# Changes to a minibinder against a phosphopantetheine-binding protein

The target was a phosphopantetheine-binding protein from Streptomycetaceae.

Target sequence: MDATPSSTPDPTAPGADGGPAGSREETLCALFAEVLGVPHVGPHDDFFALGGHSLSAIRLLVRIRGVLGAEPPIKDVFEHPTPAALARRLGAEAGEGDRRAALTPMARPERPCGM

Starting binder: PPLPEEALERISEKAKEIDPEIEYLRRLRRQGKVDDEWRERWDRVMDRLQRLAREVIAELAAN

This is the structural model for those sequences.
Amino acid sequence: MDATPSSTPDPTAPGADGGPAGSREETLCALFAEVLGVPHVGPHDDFFALGGHSLSAIRLLVRIRGVLGAEPPIKDVFEHPTPAALARRLGAEAGEGDRRAALTPMARPERPCGM
Amino acid sequence: PPLPEEALERISEKAKEIDPEIEYLRRLRRQGKVDDEWRERWDRVMDRLQRLAREVIAELAAN
């Protein structure tokens, strides 16, 4: 009699803290591949051995800022040139980045200029 | 939003000017020739590259 009831797409919670709950390492592998123009980058592949240079390192920083919200100095890319090493470098400054789902929510800035 | 083409070309040219020094210093490091002069030059070229990276970020924030 009834067709299957479809769920209405209703949630408006862009919380975004549940996205890539995996690791910065996996994200950095993808960003390395994107910037270098190769299909795949493993966690121990060296950015510069795969053809990275100054401009691509800058592009990588821009992508890290946009995707991970981090702003490491560029020398971190040269001194930690694998996704695994760079991910650990980025995580070391916080020390508690793996429990992001249970932590306090983001600060709520006042932004309602009203209507 | 992508960078304006003139800004991208200018930034790319500066990066290409820096690359030979970086490649030279990396070659010296592979040869084990890392001394105080190497470290000073490395810090200086990394500072130049960091300023260039900040230019890119500023261009992305501007229209």

All structures and effects on binding described here were computed rather than measured.

## p.Ala15Tyr

Binder Ala15, in helix 1, rested against target Leu55. With tyrosine there, computed binding went down sharply. The ring found no lasting partner, binder Asp19 lost its hydrogen bond to the backbone of target Ser54, and binder Gln50 stopped packing against target Ile74. Tyrosine was probably too bulky for this spot.

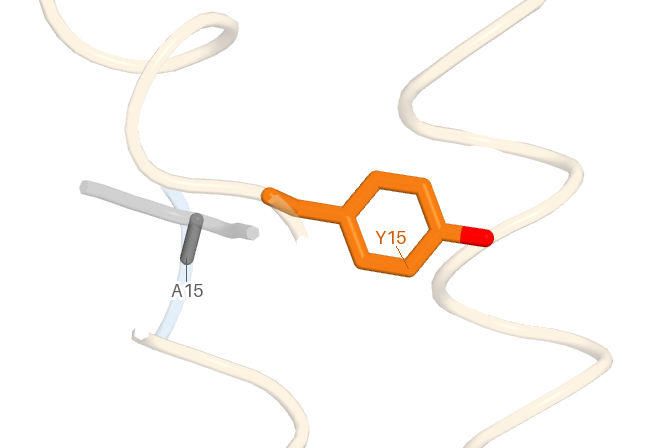
Close-up of p.Ala15Tyr with the old binder overlaid on the new pose, the old side chain gray and the new orange; target residues, blue elsewhere, are too distant to draw. Each close-up shows one of several predicted models, with close polar atoms joined by dashes; the text counts only contacts that most of the models share.

## p.Arg26Trp and p.Leu49Asn

Binder Arg26, in helix 1, touched target Phe48, while binder Leu49, in helix 2, sat among target Ser54, Ile58, Ile74 and Phe78. The double mutant was predicted to bind worse. Tryptophan only grazed target Phe78, and asparagine hydrogen-bonded to target Ser54 while packing only against Ile74. Reduced packing at either position could have been responsible.

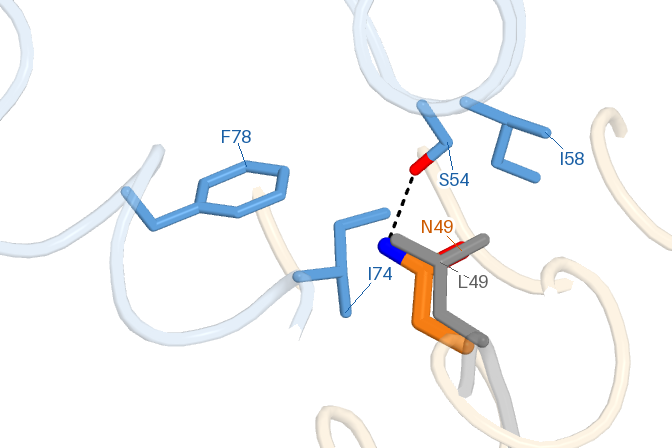
The p.Leu49Asn change with target Ser54, Ile58, Ile74 and Phe78.

## p.Trp42Leu

Leucine replaced binder Trp42, which lay against target Phe78 from helix 2. Computed binding hardly moved, and the starting design was kept. Leucine still reached Phe78. Binder Glu5, Leu8 and Ile11 picked up contacts with target Arg59 or Leu55, while binder Leu49 and Leu52 lost some packing, so gains and losses may have cancelled.

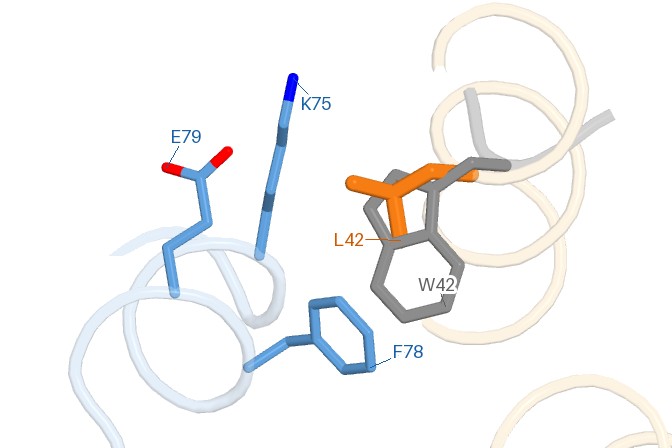
The p.Trp42Leu change beside target Lys75, Phe78 and Glu79.

## p.Leu49Ser

Binder Leu49, the neighbor of target Ser54, Ile58, Ile74 and Phe78, became serine. The predicted effect was neutral, and leucine stayed. Serine touched only target Ile74, against which binder Gln50 no longer packed. Despite its broad contacts, the leucine appeared dispensable.

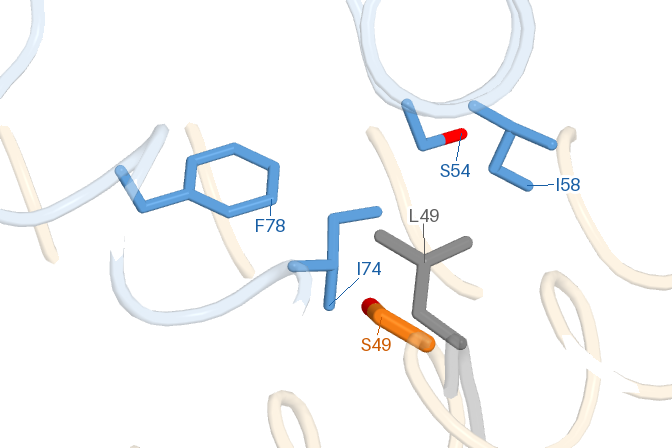
The p.Leu49Ser change among target Ser54, Ile58, Ile74 and Phe78.

## p.Ile22Asn and p.Arg26Trp

In helix 1, binder Ile22 touched target Phe78 and binder Arg26 touched target Phe48. The calculation strongly disfavored this pair of changes. Asparagine stayed against target Phe78 and hydrogen-bonded to Ser54, but tryptophan merely brushed Phe78, and binder Leu49 and Gln50 lost packing. A polar amide may have been a poor partner for the aromatic ring, though its effect was not isolated.

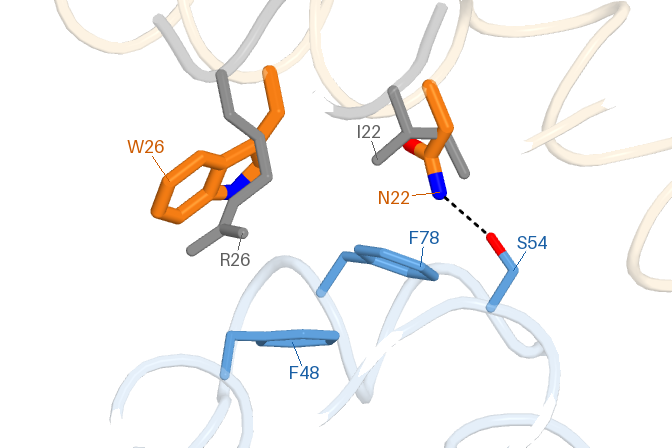
The p.Ile22Asn and p.Arg26Trp changes with target Phe48, Ser54 and Phe78.

## p.Ile57Phe

Binder Ile57, in helix 2, contacted target Arg65. With phenylalanine, the modelled interaction got stronger, and this mutant became the best design so far. The ring kept that contact and also reached target Leu61 and Val62, probably covering nonpolar surface that isoleucine had left exposed.

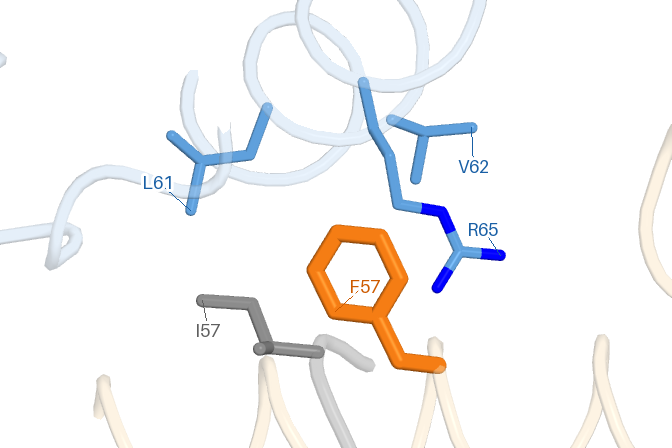
The p.Ile57Phe change against target Leu61, Val62 and Arg65.

## p.Asp43Asn

On the design carrying Phe57, asparagine replaced binder Asp43, a helix 2 residue without a stable target contact. Computed binding stayed about level, so the change was dropped. The amide only skimmed target Lys75, suggesting a peripheral position.

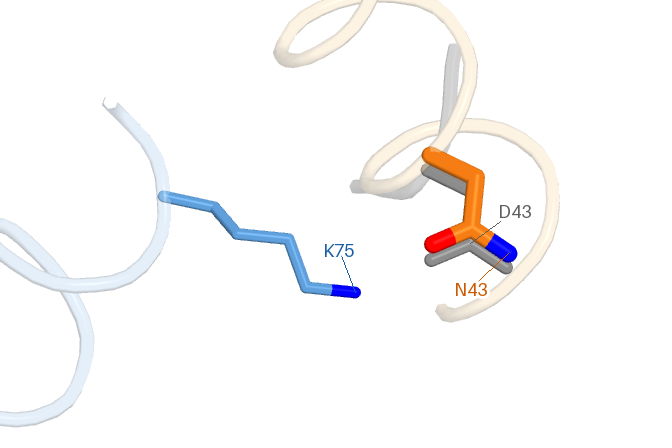
The p.Asp43Asn change near target Lys75.

## p.Arg26Phe and p.Leu49Asn

In the best design so far, binder Arg26 touched target Phe48 and formed a salt bridge with target Asp46, while binder Leu49 met target Ser54, Ile58, Ile74 and Phe78. The mutant was predicted to bind about equally well, and neither change was kept.

Phenylalanine lay against target Phe48 and Phe78, asparagine again bonded to target Ser54 and touched Ile74, and binder Asp43 gained a salt bridge with target Lys75. These gains may have offset the lost contacts.

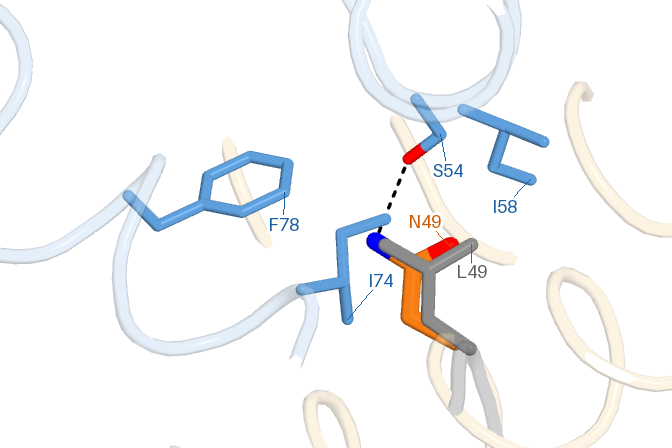
The p.Leu49Asn change surrounded by target Ser54, Ile58, Ile74 and Phe78.

## p.Arg26Val and p.Phe57Lys

These changes replaced binder Arg26, the partner of target Asp46 and Phe48, and binder Phe57, which covered target Leu61, Val62 and Arg65. The modelled interaction got much weaker. Valine made no lasting contact. Lysine formed a salt bridge with target Glu71 but lay against the likewise positive Arg65, and binder Leu49 lost target Ile58. Lost packing and charge repulsion probably both contributed.

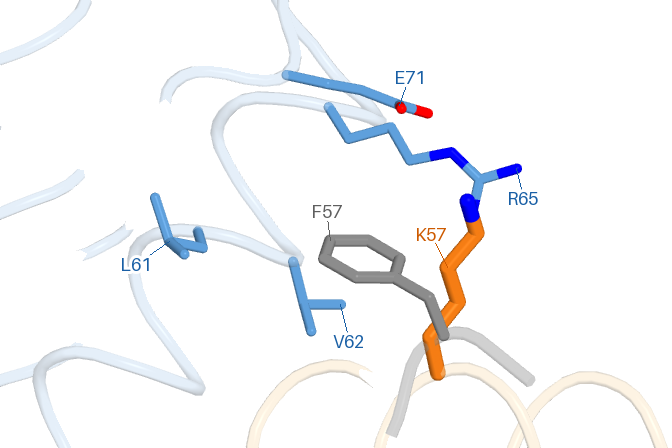
The p.Phe57Lys change with target Leu61, Val62, Arg65 and Glu71.

## p.Phe57Trp and p.Leu60Ile

Binder Phe57, over target Leu61, Val62 and Arg65, became tryptophan, and binder Leu60, a turn further along and against target Val62, became isoleucine. The predicted effect was negative. Both new residues kept the same partners, so the contacts did not explain the decline.

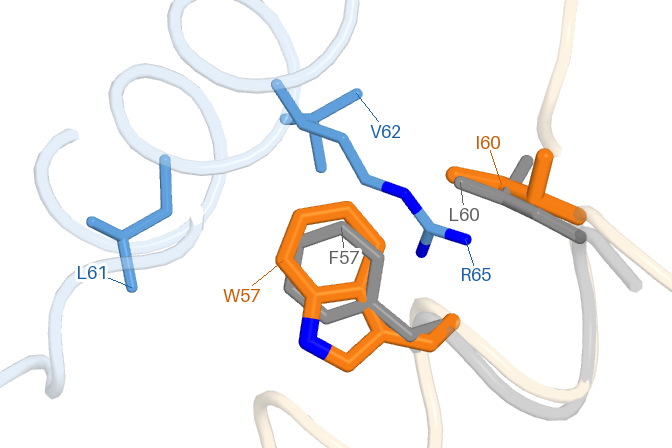
The p.Phe57Trp and p.Leu60Ile changes beside target Leu61, Val62 and Arg65.

## p.Arg39Glu and p.Val56Ile

In helix 2, binder Arg39 had no regular target partner, and binder Val56 touched target Ile58. Computed binding went down steeply for this mutant. Glutamate also lacked a partner, and isoleucine kept target Ile58, but binder Leu52 lost it. Crowding by the added carbon or the charge reversal might have been the cause.

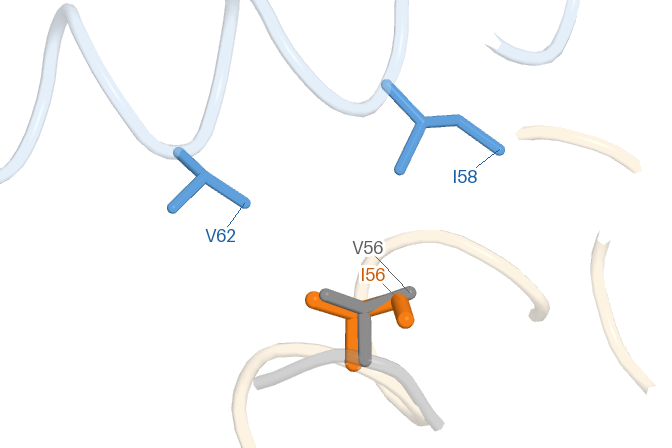
The p.Val56Ile change near target Ile58 and Val62.

## p.Glu23Leu and p.Arg26Val

Binder Glu23, in helix 1, made no consistent target contact, whereas binder Arg26 engaged target Asp46 and Phe48. This combination was disfavored by the calculation. Neither new side chain held on to the target. Binder Arg29 gained a hydrogen bond to the backbone of target Phe78, apparently too little compensation.

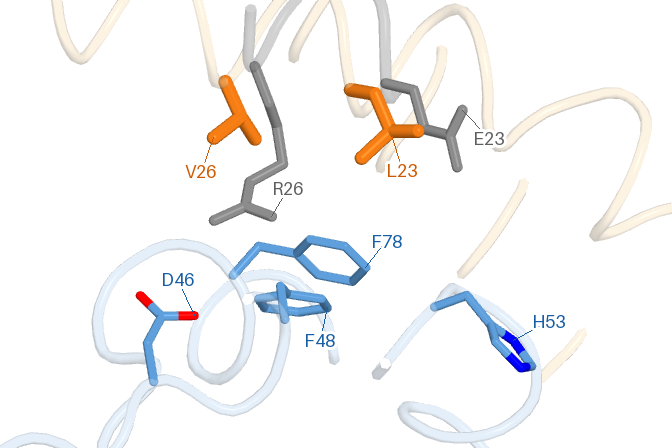
The p.Glu23Leu and p.Arg26Val changes with target Asp46, Phe48, His53 and Phe78.

## p.Gln50Val

Binder Gln50, in helix 2, leaned on target Ile74 and hydrogen-bonded to its backbone. The valine mutant was predicted to bind far worse. Valine scarcely reached Ile74, and its side chain cannot form hydrogen bonds. As this was the only change, glutamine's length and amide likely provided an important anchor.

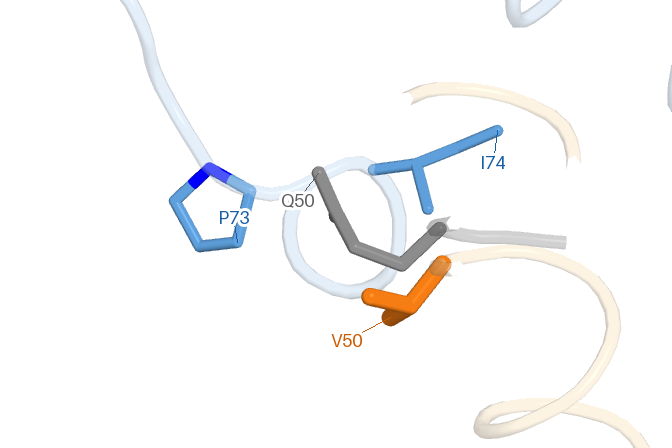
The p.Gln50Val change next to target Pro73 and Ile74.

## p.Pro1Leu and p.Glu23Asn

Neither binder Pro1, in the N-terminal loop, nor binder Glu23 had a persistent target contact. With both changed, computed binding went up, making this the best design so far, and both changes were carried forward. Leucine settled against target Arg59 and Val62, while asparagine remained unengaged. The added nonpolar packing seemed the likelier reason, but neither change was tested alone.

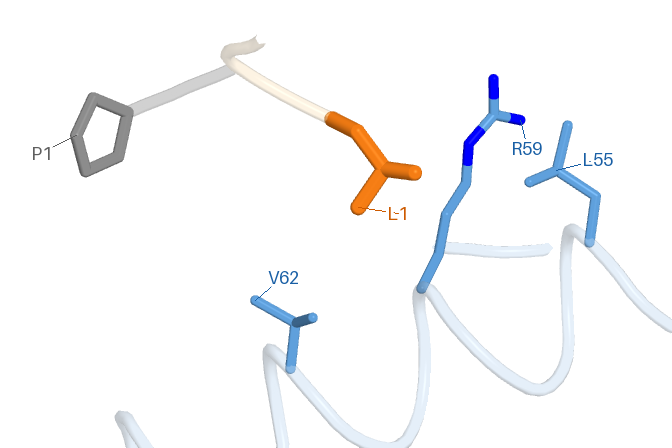
The p.Pro1Leu change with target Leu55, Arg59 and Val62, the old binder overlaid on the new pose.

## p.Arg26Tyr and p.Arg29Tyr

In helix 1 of the updated design, binder Arg26 touched target Phe48 and binder Arg29 grazed target Phe78. Tyrosines at both positions weakened the modelled interaction. The binder shifted, with its Tyr26 just brushing target Asp46 and its Tyr29 bonding to the backbone of target Ala107 and resting on Pro109. Those contacts may not have made up for the altered placement.

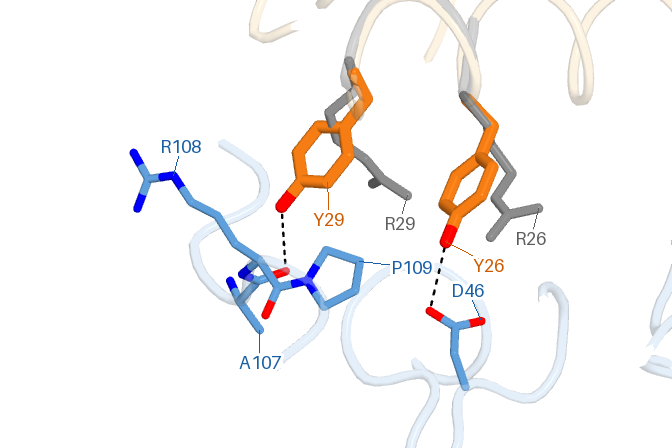
The p.Arg26Tyr and p.Arg29Tyr changes with target Asp46, Ala107, Arg108 and Pro109, the old binder overlaid on the new pose.

## p.Ala15Asn and p.Phe57Asp

Binder Ala15 sat against target Leu55, and binder Phe57 spanned target Leu61, Val62 and Arg65. The predicted effect of these changes was strongly negative. Asparagine hydrogen-bonded to target Ser54 and aspartate formed a salt bridge with target Arg65, but their predecessors' contacts with Leu55, Leu61 and Val62 vanished. Binder Leu1 also lost target Arg59. The polar bonds probably could not replace the hydrophobic packing.

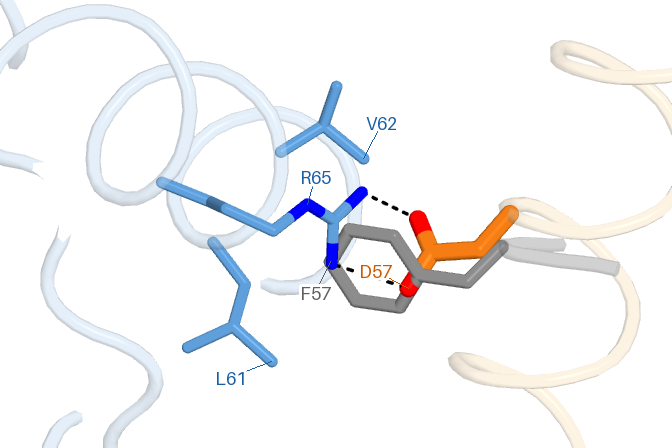
The p.Phe57Asp change facing target Leu61, Val62 and Arg65.

## p.Leu60Tyr

Tyrosine replaced binder Leu60, which touched target Val62. The calculation disfavored it, so leucine stayed. The ring still met Val62, but binder Leu1 lost target Arg59, perhaps because the larger side chain disturbed the nearby N-terminus.

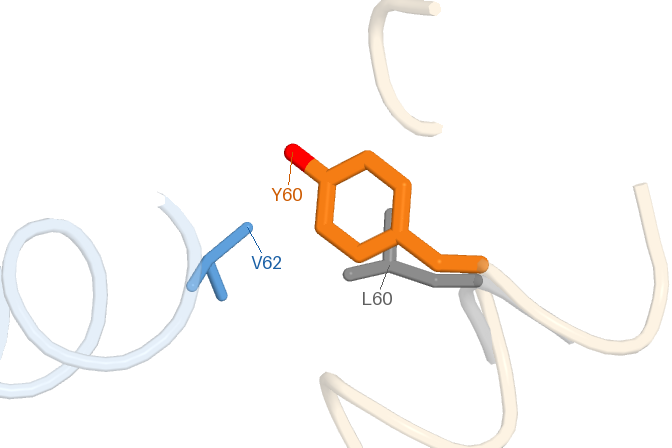
The p.Leu60Tyr change beside target Val62.

## The resulting design and the target's preferences

The best design overall carried p.Pro1Leu, p.Glu23Asn and p.Ile57Phe. It was predicted to bind far better than the start, with a confidently modelled interface.

Final binder: LPLPEEALERISEKAKEIDPEINYLRRLRRQGKVDDEWRERWDRVMDRLQRLAREVFAELAAN

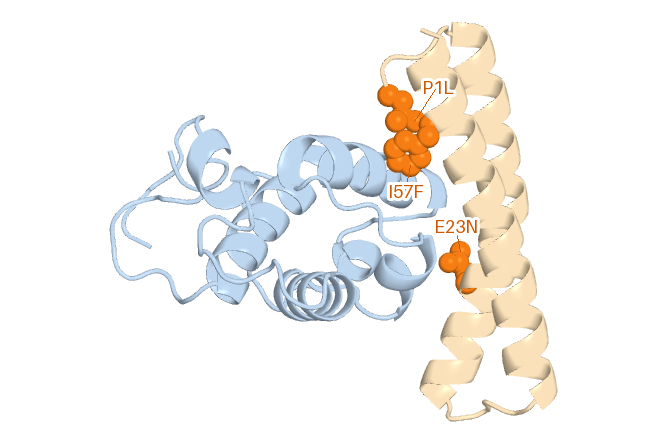
The final complex, with the target pale blue, the binder pale orange and side chains that differ from the start as orange spheres.

The predictions favored nonpolar coverage of the target helix running from Leu55 to Arg65. On the binder, that meant phenylalanine at 57, leucine at 60, a small alanine at 15 and probably leucine at 1, with Leu52, Ala53 and Val56 around target Ile58. Binder Ile22, Trp42 and Met46 surrounded target Phe78. Glutamine at binder position 50, bonded to the backbone of target Ile74, was the best-supported polar anchor, while binder Asp19 bonded to target Ser54 but was never varied.

Binder position 42 tolerated leucine, 43 asparagine and 49 serine. At 26, only the mutant carrying phenylalanine matched arginine, although every replacement there came with another change. The calculations disfavored tyrosine at 15 or 60, valine at 50, and both mutants with a charge at 57, even though each gained a salt bridge.